# Mutating a helical minibinder against a Salmonella helix-turn-helix protein

The starting design was a 68-residue minibinder with two helices, directed at a helix-turn-helix domain-containing protein from Salmonella enterica.

Target sequence: MESLGVRLKKIRKQKGFTQVGLGKLVGVSGVSVGYWEKDINVPGSMVLSKLAKVLGTTDSYLLHGIKQTYDVKNVRVGNEIPLLSWDEAISFLNIIGGDTAMVNHKETITTFIEVKEGDFAVRMPDDTMLNPSGAGASIPIGSTVILRPGEHYDNGSIVAVIVPDPLYKKPSLTIKKLVIDGQNIYLTPLNPRYSSSPLTSDCKIVAVAKGVQYSL

Starting binder sequence: SELERQTDAAEREAYRLVREVRRMKESGKYSPAAINEAKDRLSDAIALYARLNRRYGEELAEERRRNQ

Helix 2 of the binder supplied most of the interface. It ran from the target's loop at V103 to K106, along the helical stretch from D87 to I95, to L167 and K170. Helix 1 rested against target I95, I96 and M102, and its D8 formed a salt bridge with target K169.

All structures, and all judgments of whether binding rose, fell or held, came from computation rather than experiment. Each candidate was made from the best design so far, the incumbent, and compared with it. Mutations always refer to the binder.

1. The first candidate carried E26R and R64H. E26, in helix 1, had no lasting contact with the target, while R64, in helix 2, lay against target L167. Predicted binding was about the same, and the starting design remained the incumbent. R26 found no partner, H64 only grazed target L167 and Y168, and binder D8 lost its salt bridge, apparently at little cost.

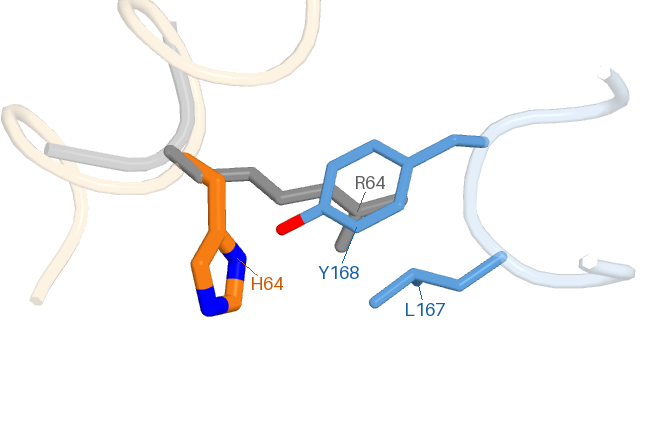
R64H beside target L167 and Y168, with the old binder laid onto the new pose; the old side chain is gray, the new one orange and the target's residues blue. The close-ups each come from a single predicted structure, whose polar contacts are dashed; only those that persist from model to model count as bonds in the text.

2. V18E and R22K altered two helix 1 residues that had packed against target I96 and M102, respectively. The model found this candidate about as likely to bind, and it was not kept. E18 lay against target I95, I96 and M102, while K22 only brushed M102. A charge was tolerated beside these nonpolar groups, perhaps because glutamate can pack with its methylenes while leaving its carboxylate in water.

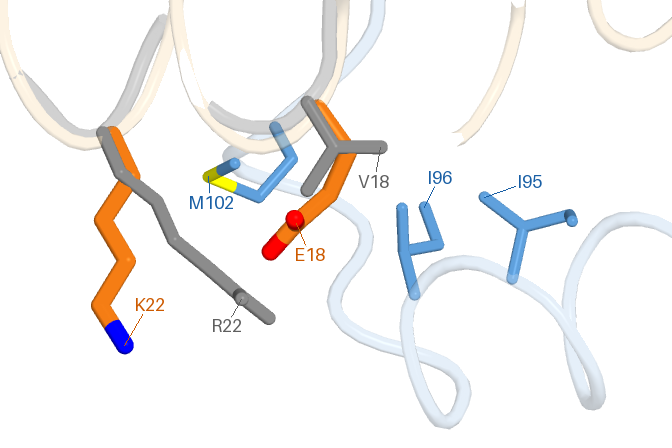
V18E and R22K with target I95, I96 and M102.

3. R22K was next paired with E26M, changing one residue that touched target M102 and one that lay off the interface. The result was an equivalent predicted binder, so the incumbent stayed. K22 packed against M102, and M26 made no steady contact. Arginine's guanidinium group therefore seemed unnecessary at position 22.

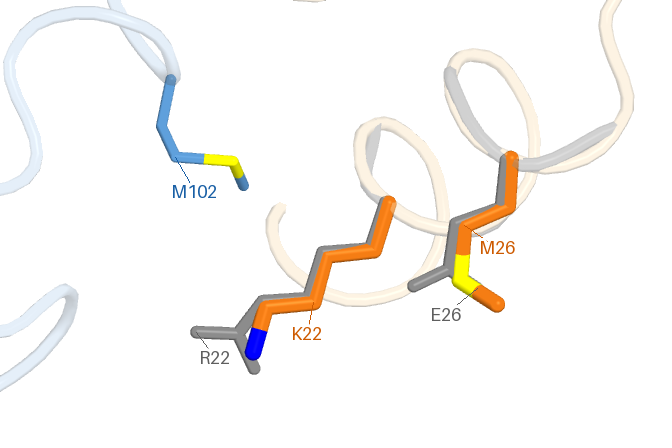
R22K and E26M with target M102, the old binder laid onto the new pose.

4. S43Y and A50D both fell in helix 2, where S43 had hydrogen-bonded to the backbone of target N104 and A50 had touched target D87. This candidate was a better predicted binder and became the incumbent. Y43 packed against target F92, V103 and K106 and hydrogen-bonded to E88. D50 gained a hydrogen bond to target S91 and a salt bridge with K170. Binder I46 also reached target F92 and I95, although helix 1 lost several contacts. The ring plausibly covered surface that serine could not, but either mutation could have contributed.

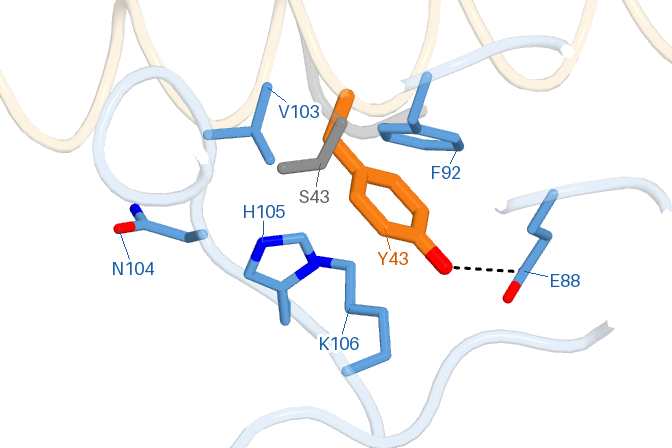
S43Y among target E88, F92, V103, N104, H105 and K106.

5. Y15R replaced a helix 1 tyrosine lying on target I95, and N36S replaced a helix 2 residue whose backbone hydrogen-bonded to target N104. By the model, the candidate was less likely to bind, and it was dropped. R15 kept the I95 contact and bonded to the backbone of target N94, but S36 had no steady partner. Binder L42 lost target M102 and V103, and binder K39 lost V103. A looser hold on this part of the target may explain the decline.

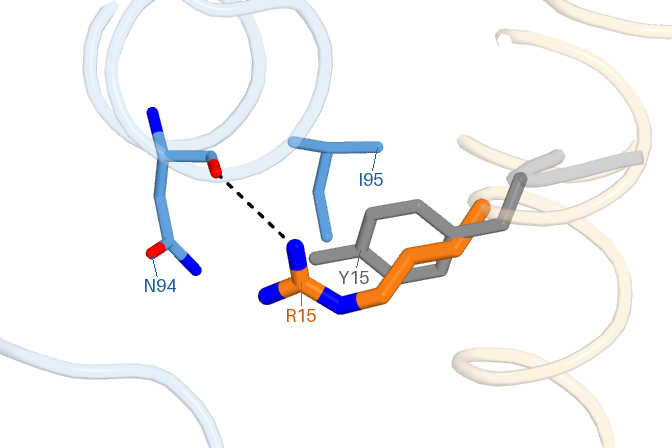
Y15R with target N94 and I95.

6. K25R, A47K and R64H came together. K25, in helix 1, had grazed target A101 and M102; A47, in helix 2, had no regular contact; and R64 had only brushed target L167 and Y168. The candidate was more likely to bind, by the model, and took over as incumbent. K47 formed a salt bridge with target E88, H64 packed against and hydrogen-bonded to target Y168, and R25 remained peripheral. Binder Y49 gained a hydrogen bond to target N94, while the bonds from Y43 to E88 and D50 to K170 disappeared. Placing a positive charge beside E88 was a plausible benefit, though it was not isolated.

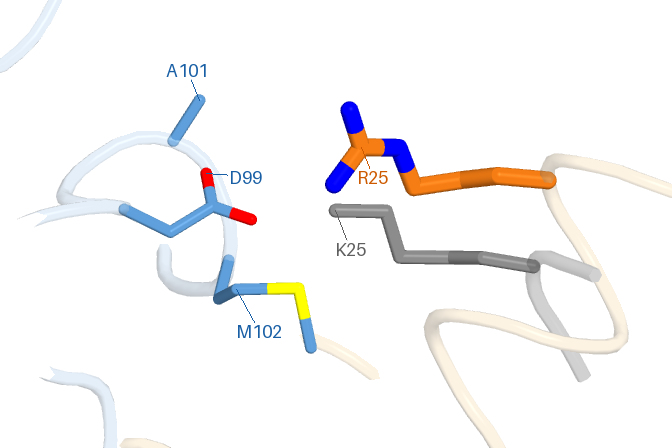
K25R near target D99, A101 and M102.

7. A14V enlarged a helix 1 alanine that touched target I95, and H64L replaced the histidine bonded to target Y168. This was a far poorer predicted binder and was discarded. V14 still touched I95, but L64 packed against target L167 instead of Y168. Binder Y43 lost target F92 and V103, and binder Y15 lost a hydrogen bond to the N94 backbone. The branched valine may have displaced the helices, although the change at position 64 could also have mattered.

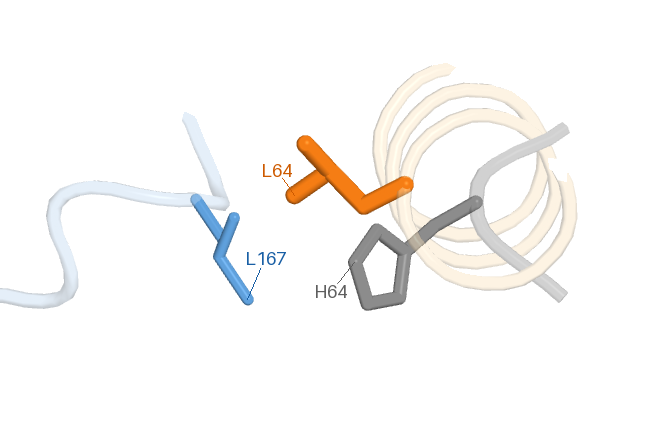
H64L beside target L167, with the old binder laid onto the new pose.

8. A14Y and V18F put aromatic rings in helix 1, where A14 had contacted target I95 and V18 had contacted I95 and M102. The model rated the candidate much less likely to bind, and the incumbent stood. No reliable bound arrangement emerged, so new contacts could not be assigned. Two large rings may have exceeded the space available.

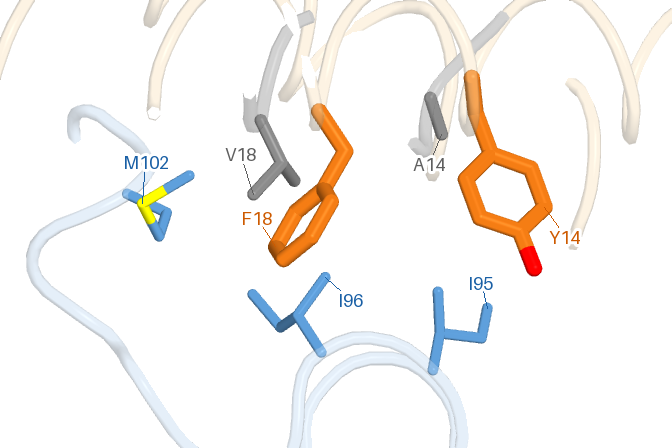
V18F and A14Y with target I95, I96 and M102.

9. N36S was combined with K39Y in helix 2. The backbone of N36 had bonded to target N104, while K39 had packed along target M102, V103 and N104 and bonded to the backbone of A101. A much poorer predicted binder resulted, and it was set aside. The model could not place it with confidence. Tyrosine would struggle to reproduce lysine's flexible chain and charged tip, making K39Y a reasonable, though unproven, suspect.

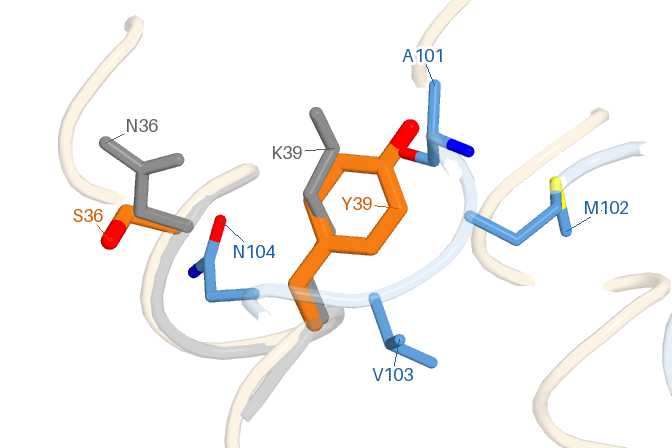
K39Y and N36S with target A101, M102, V103 and N104, the variant laid onto the earlier design's pose.

10. Y49K and A61V also altered helix 2. Y49 had packed against target S91 and I95 and hydrogen-bonded to N94, whereas A61 had no steady contact. The candidate was far less likely to bind, by the model, and was not retained. K49 kept only the I95 contact, V61 reached target Y168, and binder R54 stopped packing against target D87. Losing the ring's broad face and its hydroxyl probably outweighed the added contact.

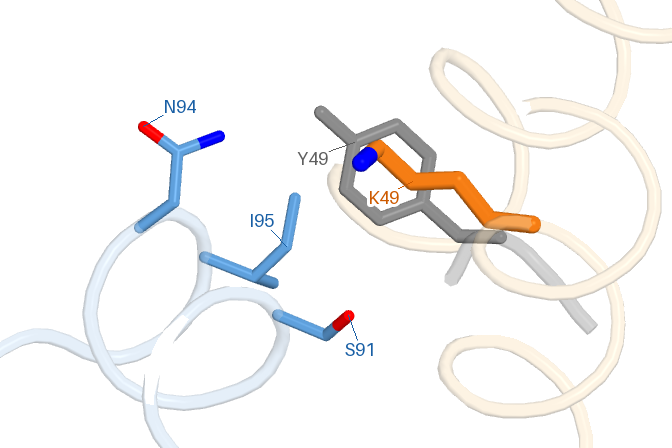
Y49K with target S91, N94 and I95.

11. N36S was then paired with D50A, which restored the starting alanine. N36 had made its backbone bond to target N104, and D50 had touched and hydrogen-bonded to target S91. This better predicted binder became the incumbent. S36 kept the backbone bond and added another hydrogen bond to N104. A50 and binder K47 packed against target E88, although binder R54 lost its salt bridge with target D87 and Y49 its bond to N94. Removing a negative charge near two acidic residues may have helped, since D50 no longer paired with K170. N36S had also appeared in two poorer candidates, so any benefit from it depended on context.

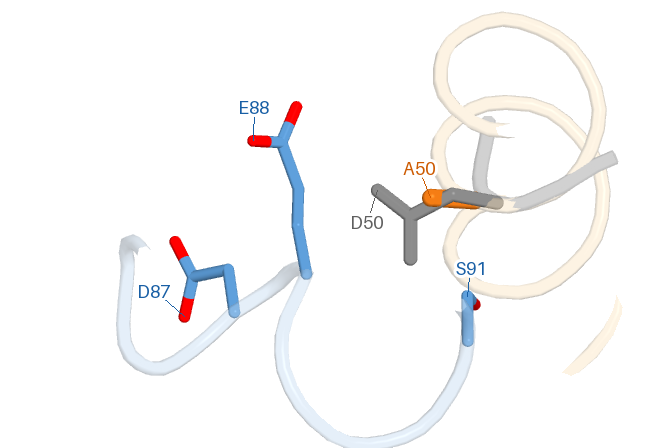
D50A near target D87, E88 and S91.

12. R25Q and K47R changed two basic residues. In this incumbent R25 formed a salt bridge with target D99, and K47 formed one with target E88 while also touching F92. Predicted binding was essentially unchanged, and neither mutation was kept. R47 reproduced the lysine's contacts, while Q25 merely grazed target M102. Either base apparently suited position 47, and the D99 bridge seemed dispensable.

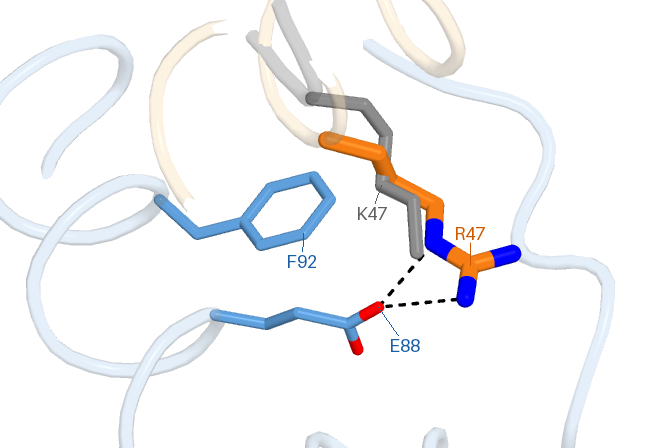
K47R with target E88 and F92.

13. Y15R was combined with V18A in helix 1. Y15 had packed against target I95 and bonded to the backbone of N94, and V18 had touched target I95 and M102. By the model, this candidate was more likely to bind, and it replaced the incumbent. R15 preserved both interactions, A18 barely reached the target, and binder Y49 regained its hydrogen bond to N94. Less bulk may have let the helices settle more closely. Because Y15R had earlier accompanied a decline, arginine could not be credited alone.

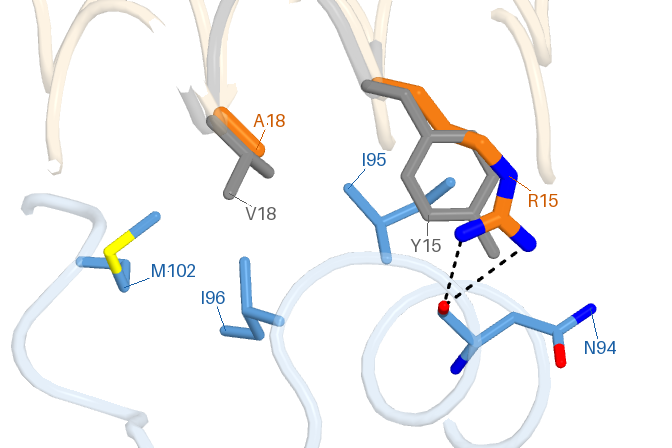
Y15R and V18A with target N94, I95, I96 and M102.

14. V21T and S36H changed a helix 1 valine resting on target M102 and the serine that bonded twice to target N104. The candidate was a comparable predicted binder and was not adopted. T21, similar in shape to valine, kept the M102 contact, and H36 made both bonds to N104. Binder D40 gained a salt bridge with target K106, without evident benefit.

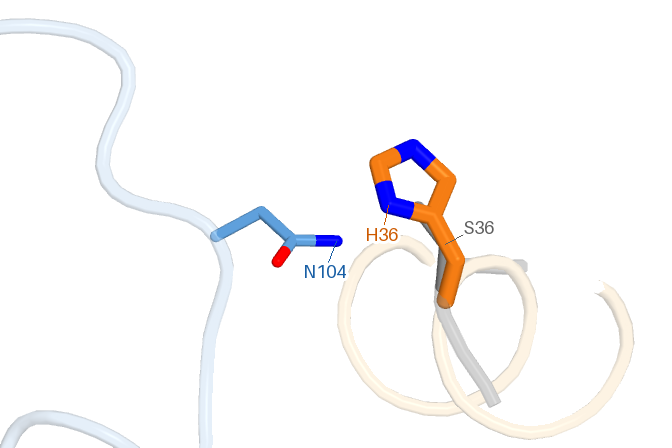
S36H beside target N104.

15. L42E and Y49M replaced two helix 2 residues. L42 had packed against target M102 and V103, while Y49 had touched target S91 and I95 and bonded to N94. The model judged binding far less likely, so the incumbent remained. No dependable complex was predicted. Burying a carboxylate against nonpolar side chains is costly, and methionine lacks tyrosine's ring and hydroxyl, so either mutation could have been responsible.

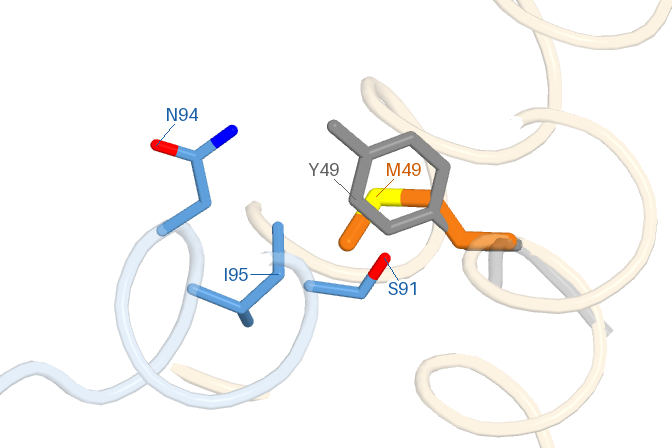
Y49M with target S91, N94 and I95, the variant laid onto the earlier design's pose.

16. R25K and Y43A changed the arginine paired with target D99 and the tyrosine packed against target F92, V103, H105 and K106. This candidate was a poorer predicted binder and was dropped. K25 only brushed target A101 and M102, A43 retained just V103, and binder K47 lost its salt bridge with E88. Since the D99 bridge had been lost harmlessly in candidate 12, the missing ring was the likelier cause.

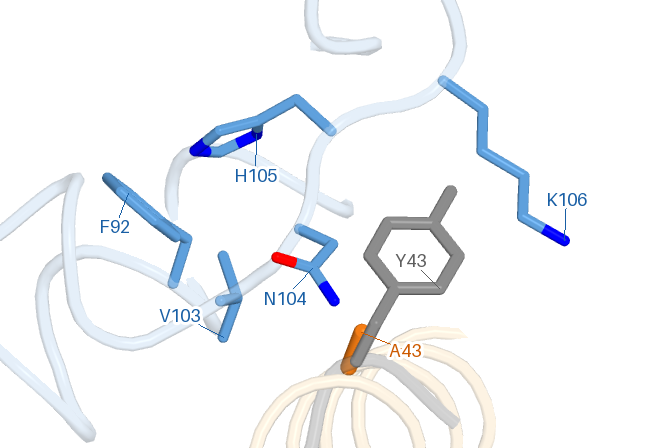
Y43A among target F92, V103, N104, H105 and K106.

17. D40T and H64F altered helix 2 residues that had hydrogen-bonded to target N104 and packed against target L167, respectively. The candidate was neither more nor less likely to bind, by the model, and the incumbent was kept. T40 preserved the hydrogen bond, and F64 touched both L167 and Y168. Position 40 apparently did not need a charge, nor position 64 a polar ring.

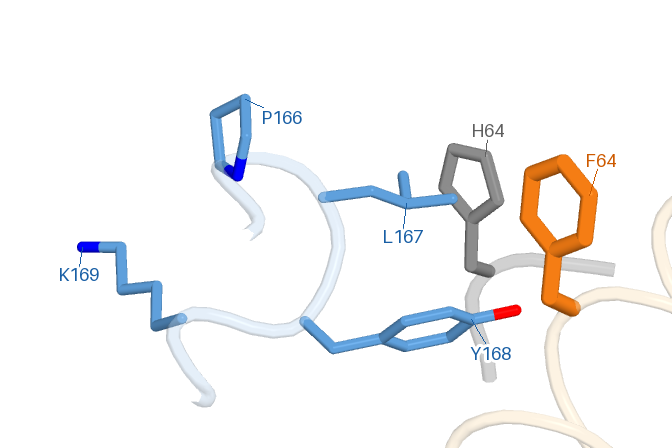
H64F with target P166, L167, Y168 and K169.

18. E11M and Y43W replaced a helix 1 glutamate that grazed target I95 and the tyrosine lying on target F92, V103, H105 and K106. The outcome was a poorer predicted binder, which was not carried forward. M11 remained marginal. W43 packed against target L84, E88, F92, V103 and H105, but binder K47 lost its E88 salt bridge and binder R15 its bond to the N94 backbone. The larger ring seemed to gain contacts at the expense of interactions elsewhere.

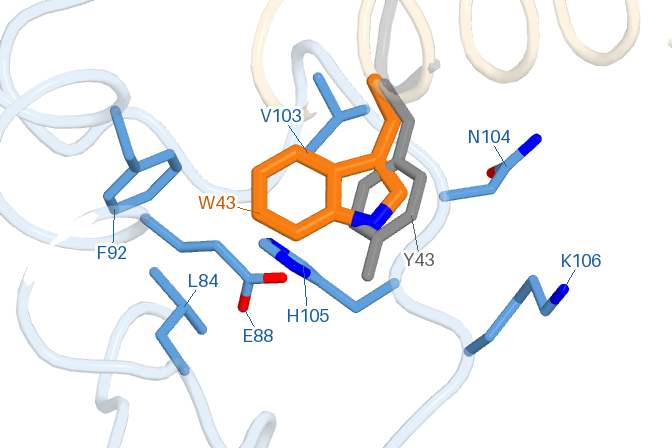
Y43W among target L84, E88, F92, V103, N104, H105 and K106, with the old binder laid onto the new pose.

Candidate 13 was the best design overall, a far better predicted binder than the start, with a confidently modelled interface. It carried Y15R, V18A, K25R, N36S, S43Y, A47K and R64H; position 50 had returned to alanine.

Final binder sequence: SELERQTDAAEREARRLAREVRRMRESGKYSPAAISEAKDRLYDAIKLYARLNRRYGEELAEEHRRNQ

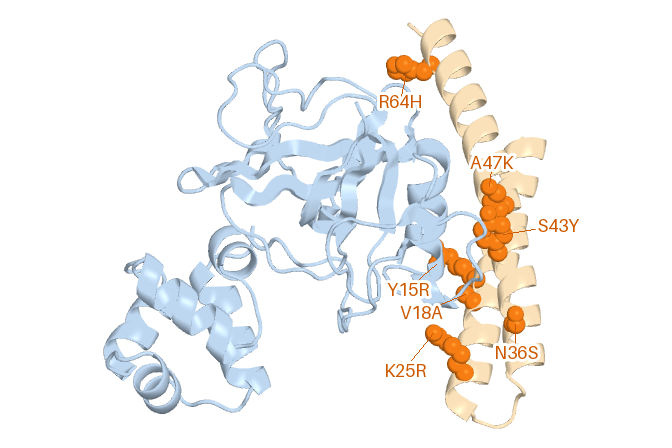
The whole final complex, with the target pale blue, the binder pale orange and the side chains that differ from the start shown as orange spheres.

For this target, the predictions favor a binder that covers F92, I95, M102 and V103 with well-fitted side chains and meets the surrounding polar groups. Because mutations came in groups, the preferences at single positions are inferences. Helix 2 carries most of the interface: lysine at 39 reaching the target's A101 backbone, nonpolar L42 and I46, tyrosine at 43 against target F92 and V103, and tyrosine at 49 beside target N94 and I95. Lysine or arginine at 47 suits target E88, small neutral alanine suits position 50, and polar residues at 36 and 40 serve target N104. On helix 1, the predictions favor alanines at 14 and 18, with position 15 reaching the target's N94 backbone. Binder positions 21, 22, 25, 26 and 64 accepted some variation. The changes to avoid, on this evidence, are added bulk at 14, a ring at 18 or 39, a charge at 42, loss of the tyrosine at 49, and a side chain either much smaller or larger than tyrosine at 43.